# A nanobody against a DUF1476 protein: interface review

The target is a DUF1476 domain-containing protein from Alphaproteobacteria, possibly one domain of a longer chain. Its site is a mostly helical surface where hydrophobic side chains lie among charged ones.

Target sequence: MTTFDKREEGFERKFALDEEQKFKAEARRSKLLGLWVADKLGLSGDAAAAYAKEVVVADLEEAGDADVVRKVTKDLADKGITLPETELRAKMTELYAQAVQEVKAGI

Starting nanobody (VHH): QVQLQESGGGLVQAGGSLRLSCAASGSLSDIIAMDWDRQAPGKQRELVATILINGKTNYADSVKGRFTISRDNAKNTVYLQMNSLKPEDTAVYYCNALSISIDVDLGFYWGQGTQVTVSS

Modelled complex:
């Protein structure tokens, strides 16, 4: 039983890594979104990187993606760019799929 | 890269308190989030508390009002103050960190864990 318990513990750590990969994919999705929005805002180089960081932080501020959607929509609107929420969420879904592939590839 | 060192675990009576510490060391870009997870034997790992670089915190419903996460930015250290401990809080507690570099590379770091045991 002790040896079996250790094997189960190791198995549970494996599944916890799967949940860790989900967290990584969500953070990477918000990074990718931030870079995509930064381009629309006319940001490049360090300014684009700083913006992407802000989007990742916004994603972490509350459960779900409401803060990210709110931030991106406002930042674009401040530049006179209207992005309907439905189009933004479709892009976020696309970028999440890309983020999952990148996490699996270790990039 | 980032190294995480947990401390402060141990055995405590129900109703008691413990304070966990997690020191982040090593070179790197900004650590933008640090959190505590826990895992009891035979259970899924769950998020307990998160603190962001901007100071915002989040807690699992099961610990709200009893646990407080805080961060010393100068030391890159987070603390988890655990009050009114229950036997259900018994678990290995893990510290995690998320970093983002100037090149927008994400880093995710995981501590080795510290055991918390709450006896009745």
């Amino acid at each position: 039983m002790t040896t079996f318990d250790k094997r189960e513990e190791g198995f549970e750590r494996k599944f916890a890594l799967d949940e860790e990969q989900k967290f990584k994919a969500e953070a990477r999705r918000s990074k990718l979104l931030g870079l995509w929005v930064a381009d629309k805002l006319g940001l490049s180089g360090d300014a684009a990187a700083a913006y992407a960081k802000e989007v990742v932080v916004a994603d972490l501020e509350e459960a779900g993606d409401a803060d990210v959607v709110r931030k991106v929509t406002k930042d674009l609107a401040d530049k006179g760019i209207t992005l309907p929420e439905t189009e933004l969420r479709a892009k976020m879904t696309e970028l999440y799929a890309q983020a999952v592939q990148e996490v699996k590839a270790g990039i | 890269q980032v190294q995480l060192q947990e401390s402060g675990g141990g055995l405590v009576q129900a109703g008691g308190s413990l304070r966990l510490s997690c020191a982040a060391s090593g070179s790197l870009s900004d650590i933008i989030a640090m959190d505590w997870d826990r895992q009891a034997p035979g259970k899924q790992r769950e998020l307990v508390a998160t603190i962001l670089i901007n100071g915002k915190t989040n807690y699992a419903d099961s610990v709200k009002g009893r646990f407080t996460i805080s961060r010393d930015n100068a030391k890159n250290t987070v603390y988890l103050q655990m009050n009114s401990l229950k036997p259900e809080d018994t678990a290995v507690y893990y510290c995690n960190a998320l970093s983002i570099s100037i090149d927008v590379d994400l880093g995710f770091y995981w501590g080795q864990g510290t055991q918390v045991t709450v006896s009745s």

All structures and outcomes here come from computer predictions assessed at the interface, not from measurement. Numbering is sequential along each chain, and replacements are always in the binder.

At the start, the binder's CDR1 rests I32 against target K53, V56 and V57, while CDR2 gathers around target L60 and E61. CDR3 covers the target from F23 to K31 and reaches A49 and K53, and binder framework residue W110 meets target E20.

## CDR1 and CDR3 along the helices

Step 1 pairs I32->Y in CDR1 with F108->M in CDR3. Modelled with the target, this variant seems a far weaker binder. The original I32 lies against target K53, V56 and V57, and F108 against target F23 and K24. The variant cannot be placed reliably, so neither replacement can be blamed alone. The starting design remains the incumbent, the best so far.

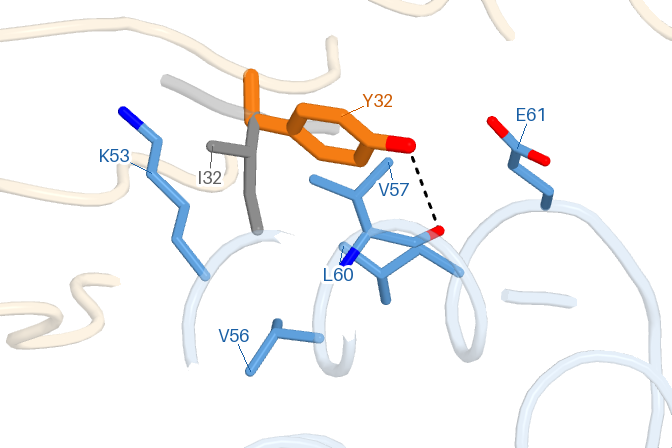
I32->Y beside target K53, V56, V57, L60 and E61, with the old side chain gray, the new one orange and target residues blue. Throughout, dashed lines are the polar contacts of just the one model drawn; the text goes by what most predictions agree on, which may be fewer bonds.

Step 2 is I102->S in CDR3, which on its own appears neutral for predicted binding. Isoleucine only grazes target D46 and A49, and serine still grazes A49, so there seems little packing to lose. The incumbent stays, as it does after any tie.

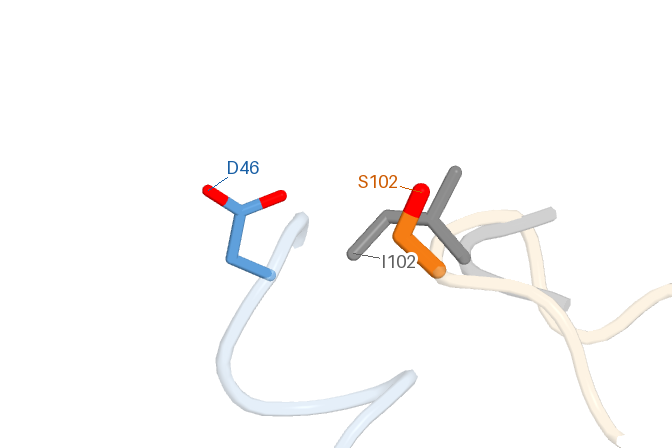
I102->S near target D46.

In step 3, where I102->M is made, predicted affinity is preserved. The longer methionine settles against target D46, but a nonpolar contact with an acidic residue probably offers little.

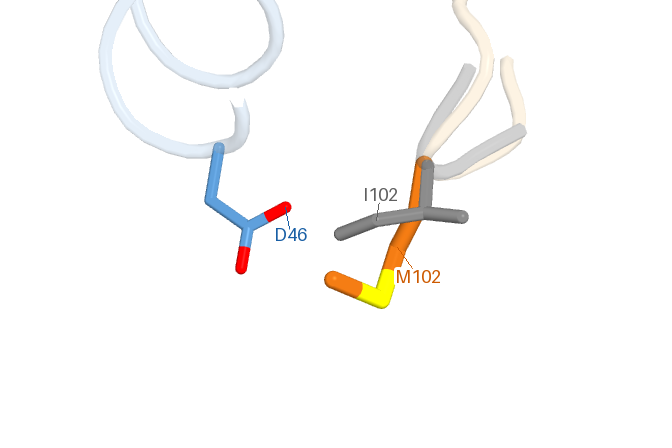
I102->M near target D46.

Under step 4's D30->Y in CDR1 and L106->M in CDR3, computed binding is far worse. D30 has no stable target contact, whereas L106 nests against target A27, R28 and K31. Disturbing that leucine is a plausible cause, but the replacements are not separated and no dependable complex emerges.

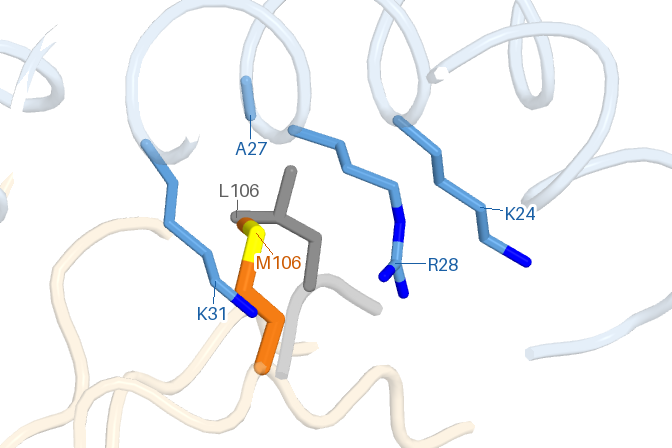
L106->M among target K24, A27, R28 and K31.

## The loops around target L60 and A49

Step 5 combines L52->V in CDR2 with V104->A in CDR3, and the variant behaves in the model as an improved binder. Valine at 52 keeps leucine's contact with target L60 but gives up E61. Alanine at 104 stops packing against target K31, yet retains the backbone hydrogen bond to it and the contact with target A49.

Binder I32 and L98 now also reach target L60, and binder K56 forms a salt bridge with target E61, although binder N58 loses its hydrogen bond to the E61 backbone. Smaller side chains may let the loops seat more closely. The pair is carried forward as the incumbent.

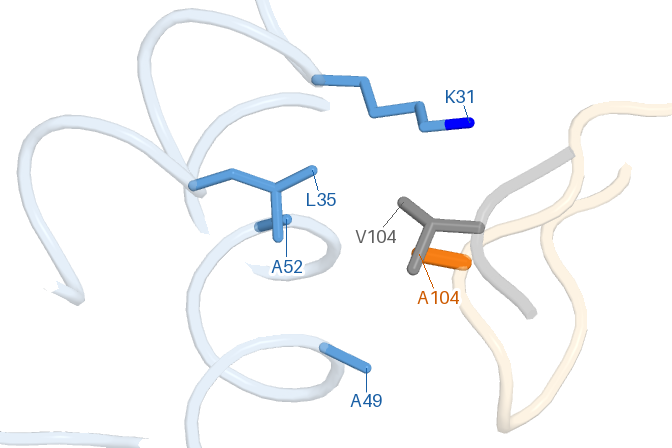
V104->A with target K31, L35, A49 and A52.

Step 6 tries V52->Y, and its effect on predicted binding is to weaken it greatly. Valine fits against target L60, while the tyrosine variant has no trustworthy placement. The ring is probably too large for this space.

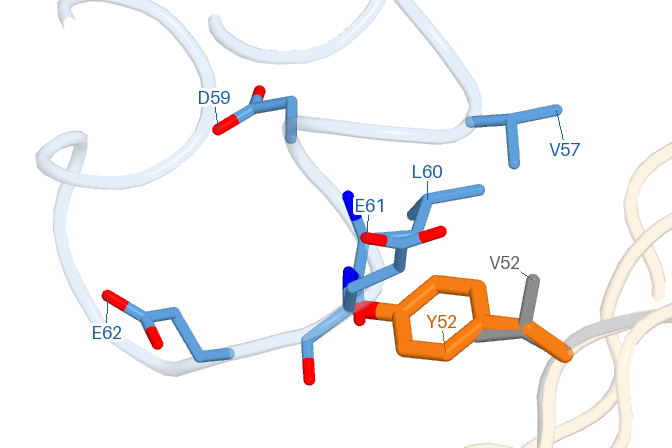
V52->Y laid onto the earlier design's pose, with target V57, D59, L60, E61 and E62.

Step 7 brings T57->N in CDR2 and I102->V in CDR3, and the modelled variant seems no different as a binder. Position 57 loses a faint contact with target E61, while 102 stays marginal, brushing target D46 as well as A49. Binder K56 loses its salt bridge, which suggests that the bridge is dispensable.

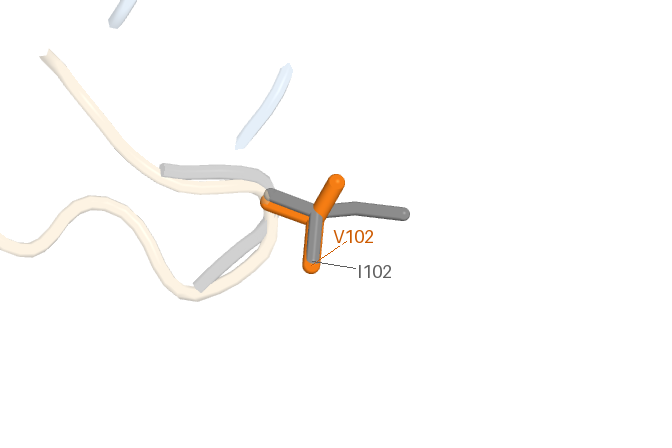
I102->V, with no target residue close enough to draw.

Step 8 makes L28->F and I32->V in CDR1, which together appear to disfavor predicted binding. Neither residue at 28 steadily engages the target. Valine at 32, one carbon shorter, keeps target K53 and V57 but loses V56 and L60, and the binder's K56 salt bridge also goes. Lost hydrophobic coverage is the likeliest explanation, though the pairing leaves it unproven.

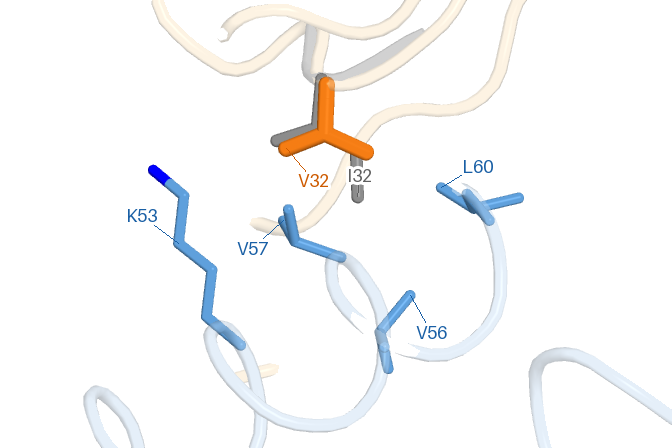
I32->V facing target K53, V56, V57 and L60.

## CDR2 at the end of the helix

In step 9, where N54->T and K56->S are made, expected affinity holds. Threonine preserves the hydrogen bond to target E61 and adds packing there, while serine exchanges lysine's packing and salt bridge for a hydrogen bond. Binder N58 also bonds to the backbone of target L60. Small polar groups apparently serve this glutamate about equally well.

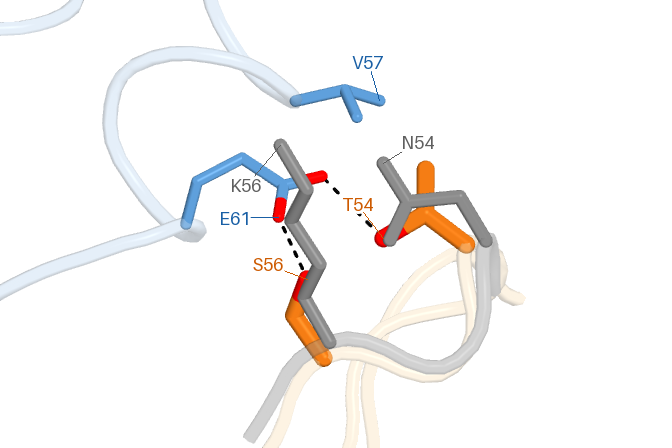
N54->T and K56->S with target V57 and E61.

Under T50->F, step 10, modelled binding is worse. Threonine only skims target L60, whereas phenylalanine presses against both F23 and L60. The binder shifts, however, so accommodating the ring may cost more than its contacts return, even though binder D103 is no longer close to the like charge of target D46.

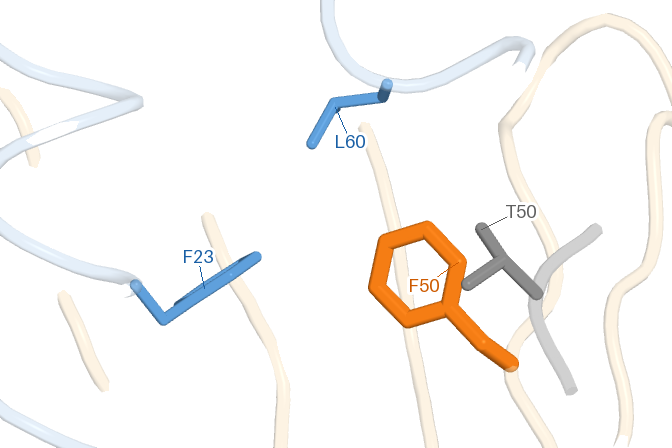
T50->F with target F23 and L60.

Step 11's variant, K56->R with N58->Y, behaves as a severely compromised binder in prediction. Arginine trades lysine's packing and salt bridge with target E61 for a hydrogen bond to its backbone. Tyrosine keeps asparagine's contact with target E62, adds L60, and bonds to the backbone of L60, E61 and E62. These contacts do not explain so large a loss.

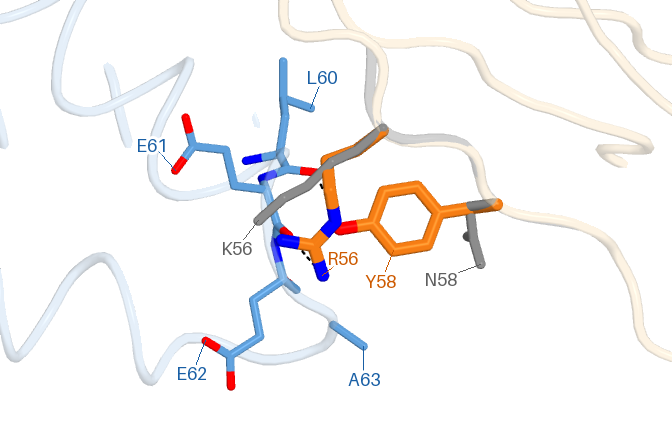
N58->Y and K56->R, the old binder laid onto the new pose, with target L60, E61, E62 and A63.

What N54->Y does in step 12 is weaken computed binding. Tyrosine leans on target V57 and forfeits asparagine's hydrogen bond to E61, while binder K56 switches from its salt bridge to the E61 backbone. The bulky ring seems to unsettle this polar cluster.

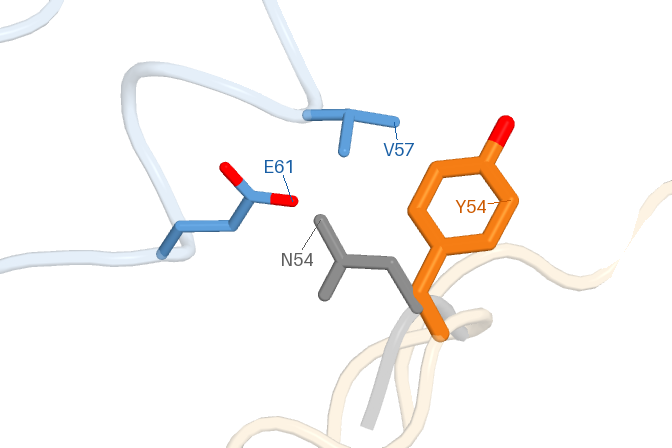
N54->Y with target V57 and E61.

## CDR3 and CDR2 from target D46 to E61

Step 13 returns to I102->S, now alongside V52 and A104, and the modelled variant seems a stronger binder. Isoleucine grazes target A49, and serine grazes both D46 and A49. A small polar residue may suit this edge, but the contacts do not explain why the same replacement is neutral in step 2. S102 joins the incumbent.

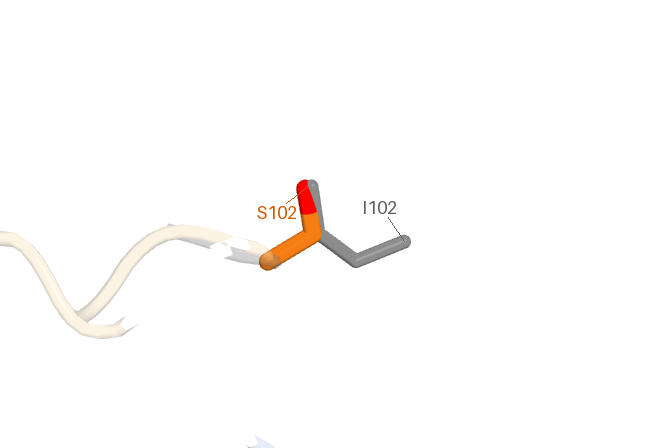
I102->S, with no target residue near enough to show.

Step 14, I100->L in CDR3, appears on its own to disfavor predicted binding. Leucine keeps the contact with target K53 and adds K31, and binder V52 gains target V57, but binder I32 loses target V57 and L60. The altered branching may pull CDR1 out of its fit.

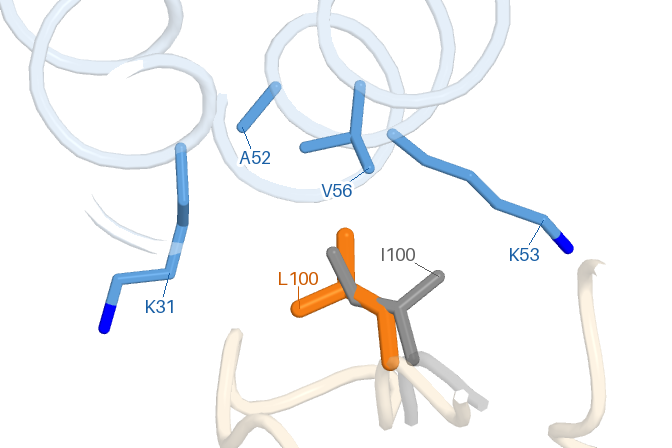
I100->L with target K31, A52, K53 and V56.

In step 15, where V52->L restores the original residue, predicted affinity slips. Leucine regains target E61, but binder I32 and L98 lose target L60 and the K56 salt bridge breaks. This reverses the contact gains of step 5 and isolates valine's contribution, probably that of leaving its neighbors room to approach.

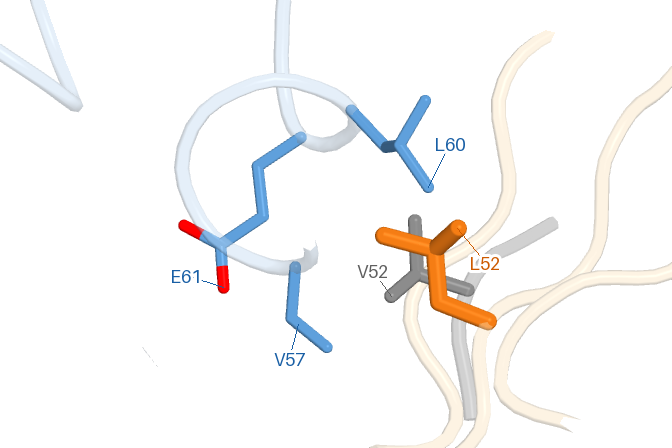
V52->L with target V57, L60 and E61.

Under step 16's N54->D in CDR2 and L98->I in CDR3, computed binding is essentially unaffected. Isoleucine covers target F23 and L60 as leucine does. Aspartate replaces a hydrogen bond to target E61 with a nearby like charge, so any penalty is either small or offset by the other replacement.

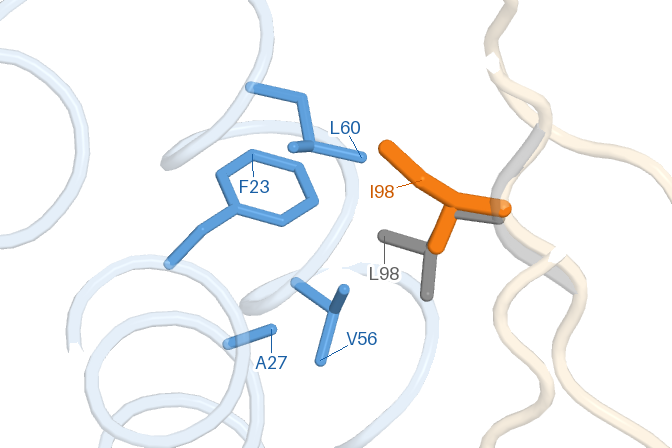
L98->I with target F23, A27, V56 and L60.

Variant I100->Q, step 17, behaves in the model as a much poorer binder. Glutamine still lies against target K53, but binder A104 loses its backbone hydrogen bond to target K31, and binder D103 leaves target D46. Isoleucine's compact, nonpolar shape may help hold CDR3 in position.

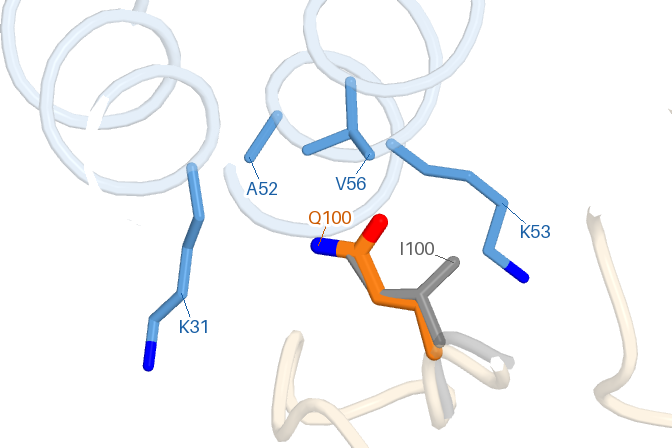
I100->Q with target K31, A52, K53 and V56.

## Binder aspartates near target D46 and F23

Step 18 makes D103->N in CDR3, which leaves predicted binding about as it is. The neutral amide removes the like-charge pairing with target D46 and only brushes A49. That repulsion seems to matter little, and D103 stays.

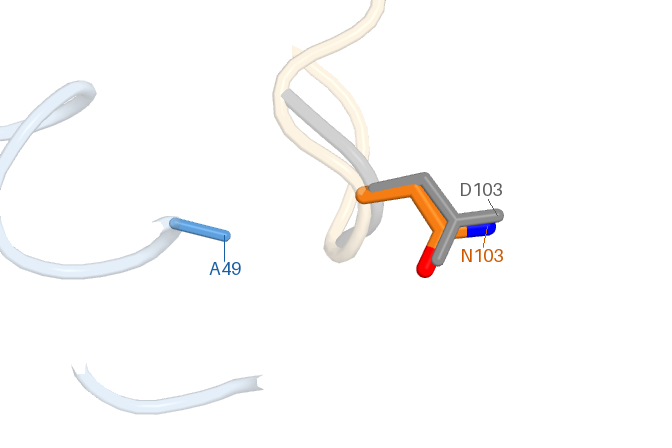
D103->N near target A49.

Step 19 is D35->S in CDR1, and the variant, modelled in complex, seems a stronger binder. Aspartate lightly touches target F23, while serine makes no lasting target contact. No new contact explains the gain, though removing a charge beside a hydrophobic patch may lower the cost of shedding water. S35 is kept.

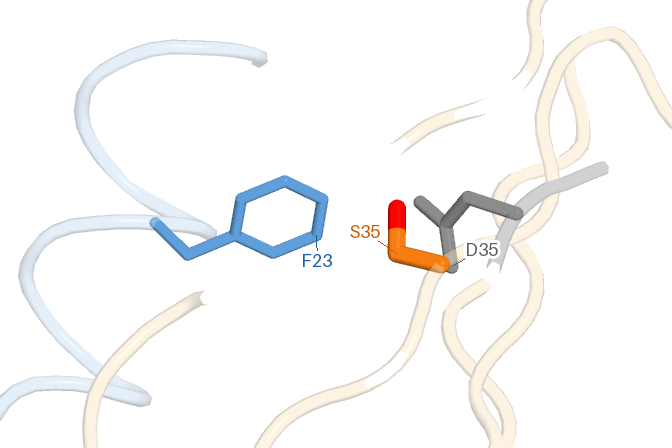
D35->S near target F23.

## The whole interface

The best design carries D35->S, L52->V, I102->S and V104->A. It is predicted to bind far better than the start, with a confidently modelled interface.

Final sequence: QVQLQESGGGLVQAGGSLRLSCAASGSLSDIIAMSWDRQAPGKQRELVATIVINGKTNYADSVKGRFTISRDNAKNTVYLQMNSLKPEDTAVYYCNALSISSDADLGFYWGQGTQVTVSS

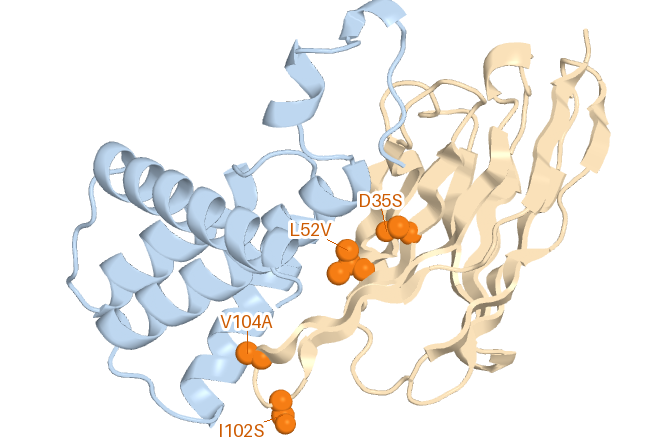
The final complex, target pale blue and binder pale orange, with side chains that differ from the start as orange spheres.

The predictions favor closely fitted aliphatic side chains around target L60: isoleucine at binder position 32, valine at 52, and leucine, or perhaps isoleucine, at 98. Position 100 prefers isoleucine against target K53, and alanine at 104 suffices for the backbone hydrogen bond to target K31. Binder L106, F108 and W110 cover the target helix from E20 to K31 and are reasonable to retain, although none is tested alone.

Near target E61, the models accept modest polar residues at binder 54 and lysine or serine at 56. They favor serine at 35 and, once V52 and A104 are present, at 102. They disfavor aromatic rings at 50, 52 and 54, the R56 and Y58 pair, and leucine or glutamine at 100. Every retained replacement makes a side chain smaller, which suggests that this site rewards a close fit more than added bulk.